Fitting a nanobody to an anti-sigma regulatory factor

A phenylalanine on one of the target's helices marks the site considered here, alongside a tryptophan, leucines, a methionine and a border of charged residues. The target is an anti-sigma regulatory factor (Ser/Thr protein kinase) from Nonomuraea maritima, possibly a single domain of it, and the binder is a nanobody. All structures and effects on binding described here come from computation, not from experiment.

Target sequence: MTSSPGPWPINDDLTVLRARVLDYATRAGLSSQRAEDLMLSVSEAAANVLEHGGGHGTVRVWLDRGDVVVDITDTHGVLAPHHARRQRPPDDARRGFGLWLMRQMCDDISIDQRPGCSRLRLRMSLPS

Starting nanobody: EVQLVESGGGLVQAGGSLRLSCVASGITDKSGPRAWYRQPPGNERDWVATILGRHTFYADSVKGRFTVSRDNAKNTLYLQMNSLEPEDTATYYCWDNAAKIWGQGTLVTVSS

Predicted complex (target, then binder):
């Protein structure tokens, strides 16, 4: 794990993306449970990109001062920062359900919204 | 074809127990979250419980009484409901977040 891989394109079949995230997270030092948590969170984020804005986006992973960091970028900019702060799942499961789950499973999630682009950032701390 | 089919609903007295099942067919992506919701008569659909990977989550009104579990080999989601109260009366729905589909629902009626 000597260089930052990617960015990885988000394709209709998420199997390769899930395997790549799980492998990276495991090799970076996350426990198998935490690596699975991150992989599942990225899978939900990627599925949202495919559903919402023409299905275009990328995933980038790296290490930042003891954290595994994942950026999921979508080219339509439809996610806003308040979507990441929900305290419970929405009563209508079709909207925001995956973001609530990511918040429960990751150490931190945040959204940075720019013209024509949304970036969801997930963080998972490595064990000390 | 992707389907969710709930079963196990029925009439039960307050204080009783009931186990619901939700069998999924045609779902190729088994890594997504699955959830139980309920719709009381004349009311909106409310979240009950969610399972994703090893994690389970519950609405406050059911914590300690309901248990969600999953058998991935059988592609089946379960809801064990104990200490049932009349306010638990509802149609219970299974939701698969990956496929974005609901089941048909199974009615639970809790009599006093």

Residues are numbered sequentially along each chain, without an antibody numbering scheme. Each step alters the nanobody and is compared with the best design so far.

The first step, N97I, is predicted to compromise affinity severely. The binder's Asn97, in CDR3, hydrogen-bonds to the target's Glu44 and rests against the target's Phe97. With isoleucine, the model cannot place the nanobody reliably, so there are no new contacts to interpret. A branched hydrocarbon may be a poor neighbor for the glutamate. Asn97 stays.

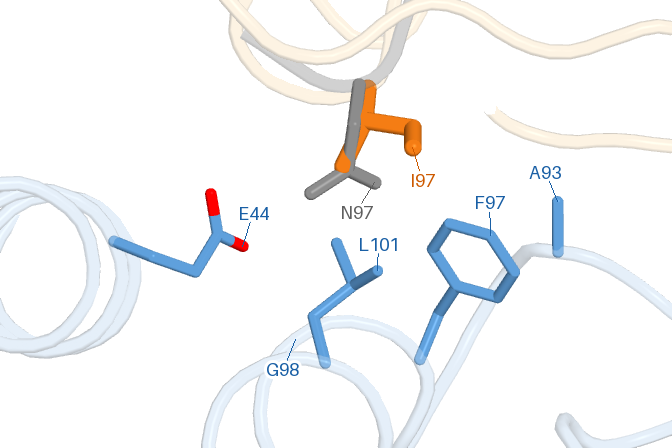
N97I beside target Glu44 and Phe97, with the old side chain in gray, the new one in orange and the target's residues in blue. Throughout, dashed lines are the polar contacts of just the one model drawn; the text goes by what most predictions agree on, which may be fewer bonds.

In the N97S variant, predicted recognition of the target is intact. Serine only grazes the target's Glu44, giving up both the hydrogen bond and the contact with the target's Phe97. Neither therefore seems essential, provided the side chain remains small and polar. With nothing gained, asparagine is retained.

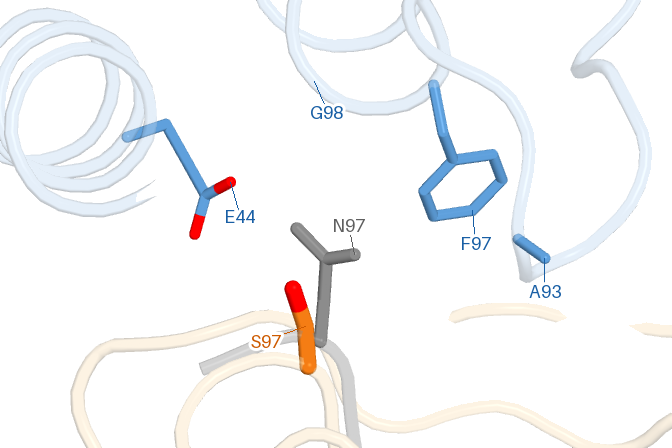
N97S with target Glu44, Ala93, Phe97 and Gly98.

Following N97W, the modelled complex is far less stable. As with isoleucine, no dependable arrangement of the two proteins emerges. Since serine is tolerated without asparagine's contacts, the likelier difficulty is added bulk or hydrophobic character, and these variants do not separate the two. The replacement is discarded.

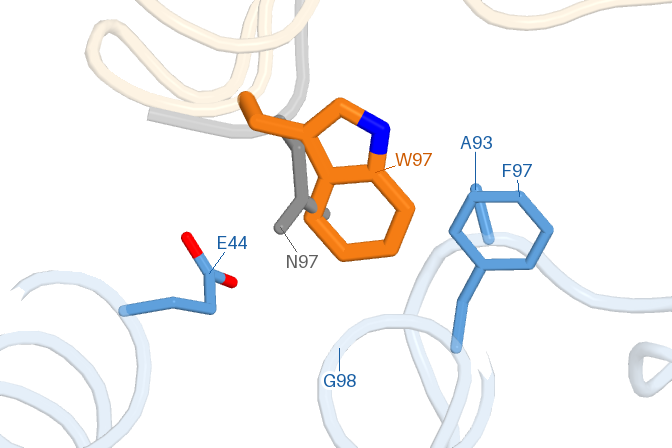
N97W with target Glu44, Ala93, Phe97 and Gly98.

For T50R, predicted binding deteriorates sharply. The binder's Thr50, in CDR2, lies against the target's Phe97 and Leu101, whereas the arginine variant has no trustworthy position on the target. A long, charged side chain probably cannot be accommodated where a compact one meets this hydrophobic surface. Thr50 is kept.

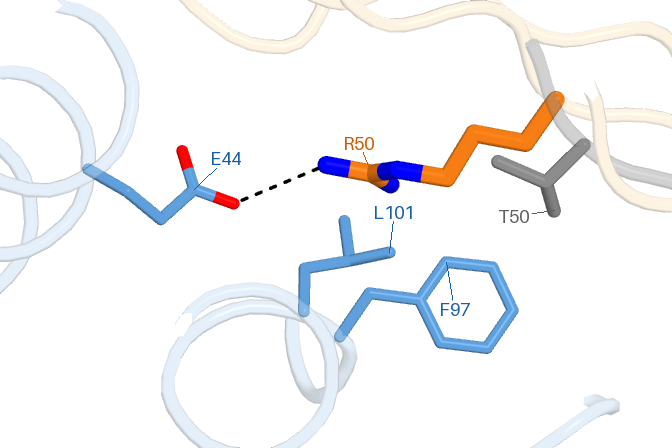
T50R with target Glu44, Phe97 and Leu101.

The R54S mutant is expected to bind less avidly than the best design so far. The binder's Arg54, also in CDR2, touches the target's Gln33 and forms a salt bridge with its Asp37. Serine hydrogen-bonds to Gln33 but cannot pair charges. Nearby, the binder's Leu52 loses contact with target Leu101, and its His55 with target Met105. The arginine appears to help seat the loop, and it remains.

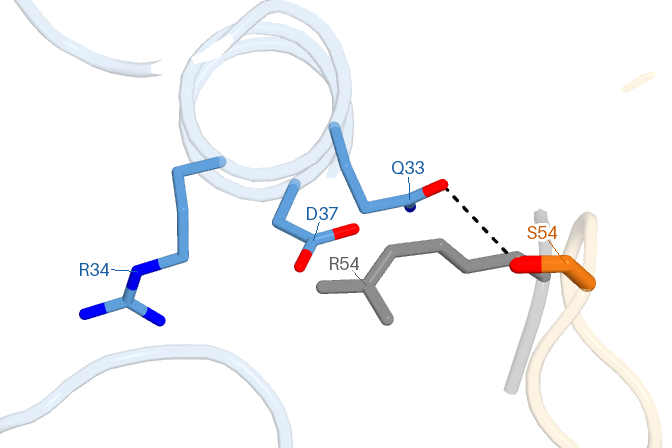
R54S with target Gln33, Arg34 and Asp37.

When L52F is introduced, the predicted complex is tighter. The binder's Leu52, in CDR2, sits against a hydrophobic patch formed by the target's Leu40, Leu101 and Met105. Phenylalanine meets the same partners, so their identity does not explain the gain, although the broader ring may cover them more fully. L52F is carried forward.

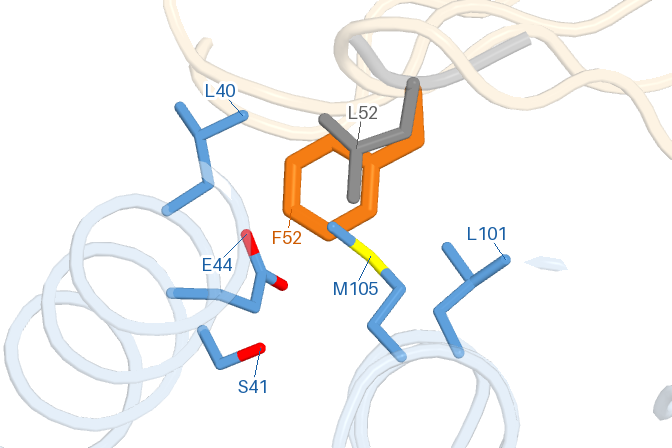
L52F with target Leu40, Leu101 and Met105.

The S31L replacement boosts predicted affinity. The binder's Ser31, in CDR1, makes only glancing contact with the target's Arg18, Leu40 and Ser43. Leucine reaches far enough to settle against Arg18 and Leu40. An arginine has a hydrocarbon stem beneath its charged tip, so both neighbors can offer nonpolar surface, and burying it is a plausible source of the gain. S31L joins L52F in the best design so far.

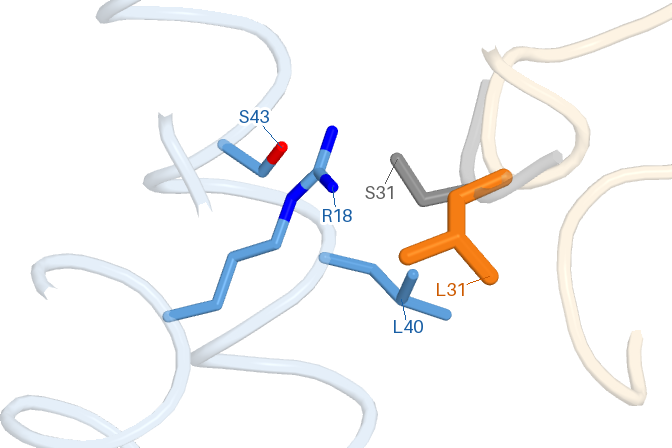
S31L with target Arg18, Leu40 and Ser43.

In the F52W variant, modelled recognition is essentially unchanged. Tryptophan keeps phenylalanine's contacts with the target's Leu40, Leu101 and Met105 and extends to its Ser41, Glu44 and Met102. Meanwhile, the binder's Pro33 loses touch with that same Glu44. The patch seems to have room for a larger ring, but a wider reach need not mean a better fit. Phe52 stays for now.

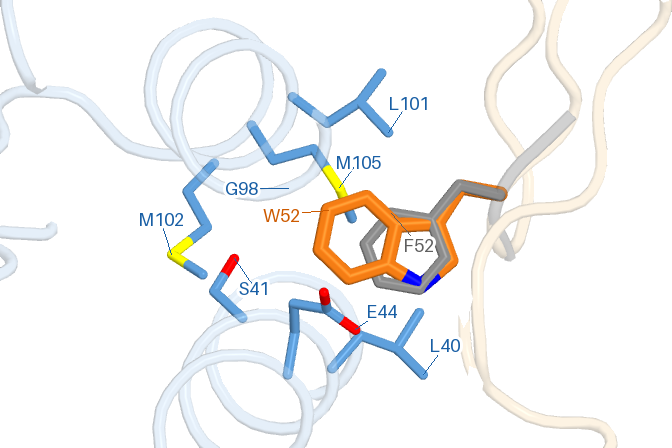
F52W with target Leu40, Ser41, Glu44, Leu101, Met102 and Met105.

Following D29E, the computed complex is about equally stable. The binder's Asp29, in CDR1, forms a salt bridge with the target's Arg18, and glutamate does likewise. The long, flexible arginine can presumably adjust to an acid of either length. Asp29 is retained.

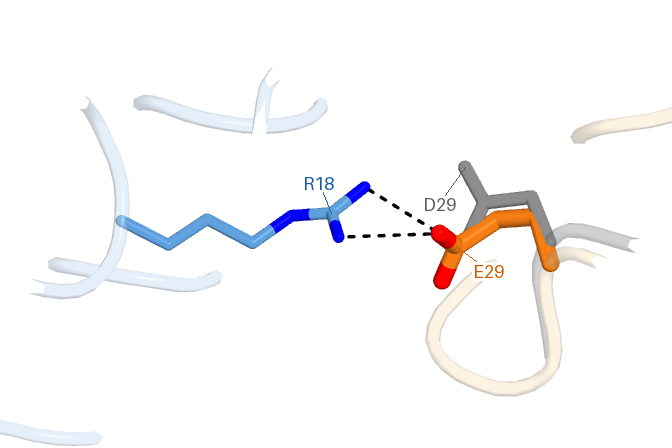
D29E with target Arg18.

With P33A+F52I+H55N, predicted binding improves. In CDR1, the binder's Pro33 touches the target's Glu44, Phe97 and Leu101, of which alanine keeps only Leu101. In CDR2, Ile52 takes over phenylalanine's contacts with target Leu40, Leu101 and Met105. Asn55 preserves histidine's hydrogen bond to target Asp37 but no longer lies against Asp37 or Met105.

The effects spread beyond these positions. The binder's framework Trp47 now rests against the target's Arg88 and makes a backbone hydrogen bond with it, and the binder's Arg54 gains a hydrogen bond to the backbone of target Ser32. The binder's Thr50 and Phe57 both lose contact with target Leu101. Smaller side chains may let the nanobody settle differently, but no single replacement can be given the credit. All three are carried forward.

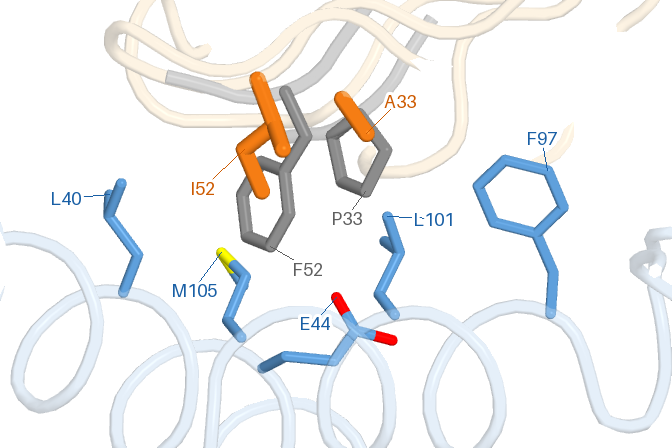
F52I and P33A with target Leu40, Glu44, Phe97, Leu101 and Met105.

The R54I mutant should bind less avidly than this new best design, according to the model. By now the binder's Arg54 hydrogen-bonds to both the side chain and the backbone of the target's Ser32, touches Gln33 and forms a salt bridge with Glu36. Isoleucine keeps only the Gln33 contact. A new salt bridge between the binder's Lys100 and the target's Glu44 does not make up the difference. Taken with R54S, this suggests that the acidic edge of the site favors a long, positive side chain. Arg54 stays.

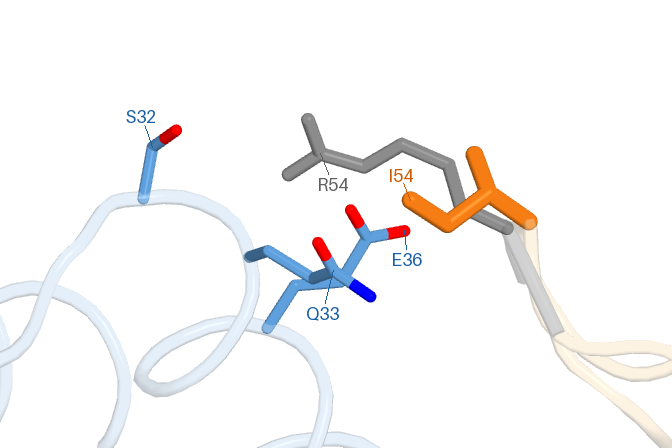
R54I with target Ser32, Gln33 and Glu36.

When A35D is introduced, the modelled complex is much weaker. The binder's Ala35, at the end of CDR1, lies against the target's Phe97. Aspartate trades this contact for a salt bridge with target Arg94, and the surroundings shift. The binder's Tyr37 loses both its hydrogen bond to the backbone of target Pro90 and its contact with Phe97, while the binder's Asp46 loses its salt bridge with target Arg88.

Contacts do form elsewhere, joining binder Trp47 to target Phe97, binder Thr50 to target Leu101 and binder Asn55 to target Met105. Even so, placing a charge beside the aromatic ring and disturbing the framework's hold on the target loop probably costs more than these return. Ala35 is kept.

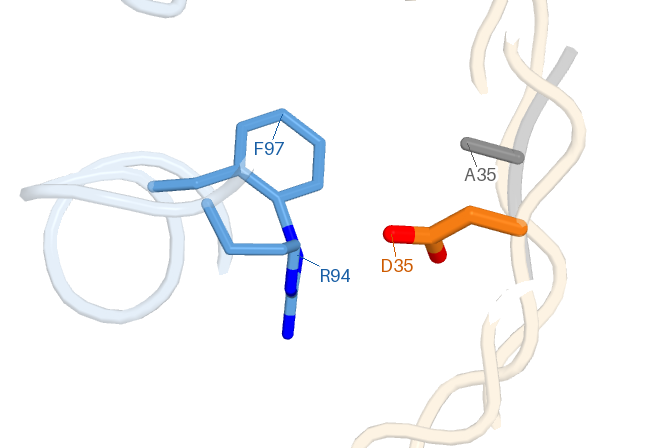
A35D with target Arg94 and Phe97.

The N55I replacement greatly compromises predicted affinity. The binder's Asn55 hydrogen-bonds to the target's Asp37, as histidine did before it. Isoleucine cannot, and touches target Met105 instead. The binder's Phe57 regains target Leu101, but its Arg54 loses the hydrogen bonds to target Ser32, and its Trp47 no longer rests against target Arg88. A hydrogen bond to Asp37 thus appears to help position CDR2 in a way that extra hydrophobic contact cannot. Asn55 remains.

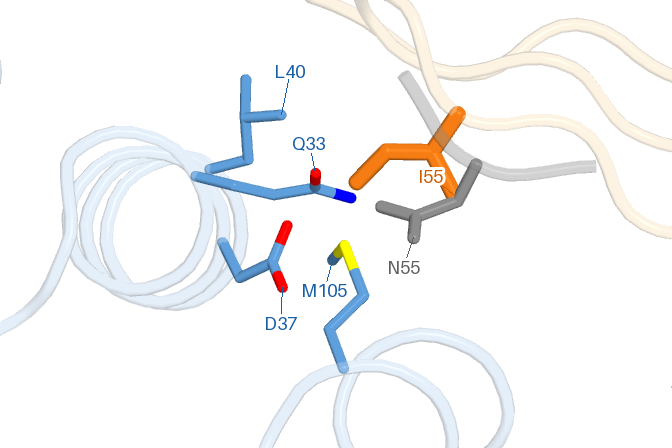
N55I with target Gln33, Asp37, Leu40 and Met105.

In the K100R variant, predicted recognition is much as before. The binder's Lys100, in CDR3, forms a salt bridge with the target's Glu51 and a backbone hydrogen bond with its Arg94. Arginine keeps the Glu51 bridge and adds a bridge to target Glu44 and a hydrogen bond to target Asn48, but loses the bond to Arg94. The gains may be offset by that loss and by the cost of drawing charged groups out of water. Lys100 is retained.

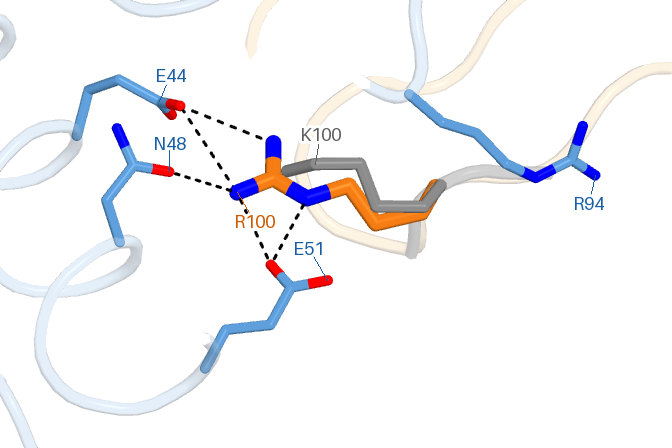
K100R with target Glu44, Asn48, Glu51 and Arg94.

Following F57Y, the modelled complex is about as stable as the best design so far. The binder's Phe57, in CDR2, lies against the target's Trp100 and Gln104, and tyrosine does the same. The ring appears to do the work, with the hydroxyl finding no new partner. Phe57 stays.

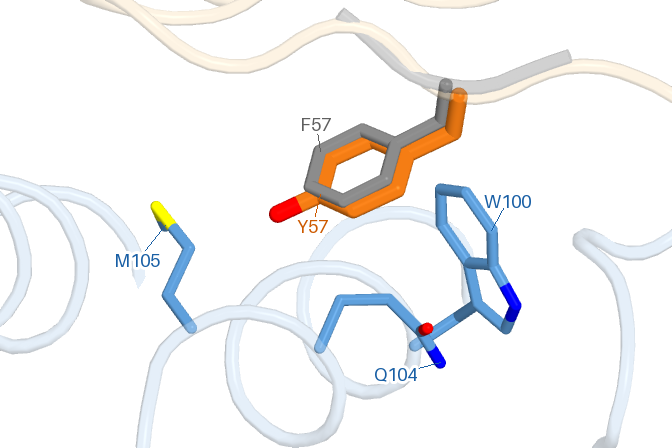
F57Y with target Trp100, Gln104 and Met105.

For F57S, predicted binding deteriorates. Serine still touches the target's Trp100 but no longer reaches its Gln104. Since phenylalanine and tyrosine perform alike, the loss probably reflects removal of the broad ring that covers both residues. The replacement is discarded.

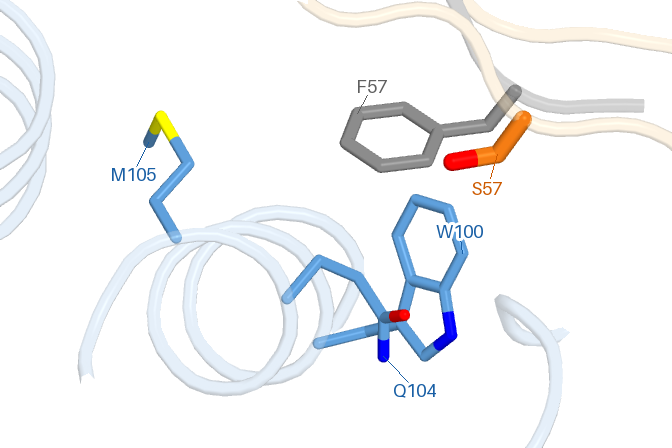
F57S with target Trp100, Gln104 and Met105.

The best design overall is the one produced by P33A+F52I+H55N, which differs from the starting nanobody by S31L+P33A+L52I+H55N. It is predicted to bind far better than the starting design, and the model places its interface with confidence.

Final nanobody: EVQLVESGGGLVQAGGSLRLSCVASGITDKLGARAWYRQPPGNERDWVATIIGRNTFYADSVKGRFTVSRDNAKNTLYLQMNSLEPEDTATYYCWDNAAKIWGQGTLVTVSS

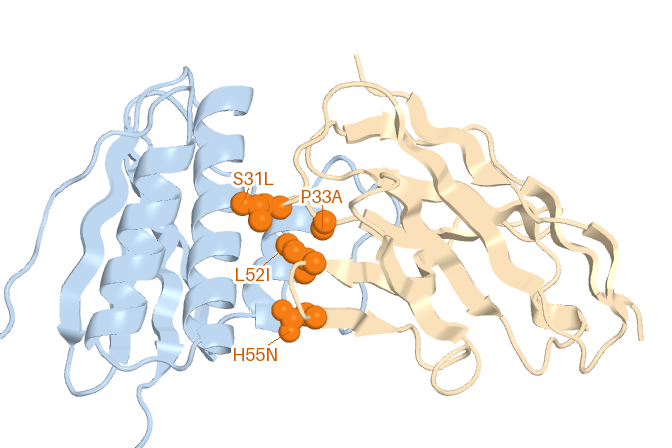
The whole final complex, with the target in pale blue, the binder in pale orange and the side chains that differ from the start as orange spheres.

The predictions favor a binder that covers this target's hydrophobic center and matches its charged border. Around the target's Phe97, they favor compact side chains: alanine at binder position 35, threonine at 50, and asparagine or serine at 97. The target's Leu40, Leu101 and Met105 suit a hydrophobic residue at 52, either an aromatic ring or, together with Ala33 and Asn55, isoleucine. Leucine at binder position 31 extends the cover to target Arg18, and an aromatic ring at 57 spans target Trp100 and Gln104.

At the border, the favored partners are arginine at binder position 54 for target Glu36 or Asp37, and a hydrogen-bonding side chain at 55 for Asp37. Either acid serves at 29 opposite target Arg18, and either lysine or arginine at 100 opposite target Glu51. The binder's framework residues Tyr37, Asp46 and Trp47 hold the target loop around Arg88 and Pro90, although no step replaces them. The predictions weigh against aspartate at binder position 35, arginine at 50, bulky hydrophobic residues at 97, and replacements that remove the charge at 54, the hydrogen bond at 55 or the ring at 57.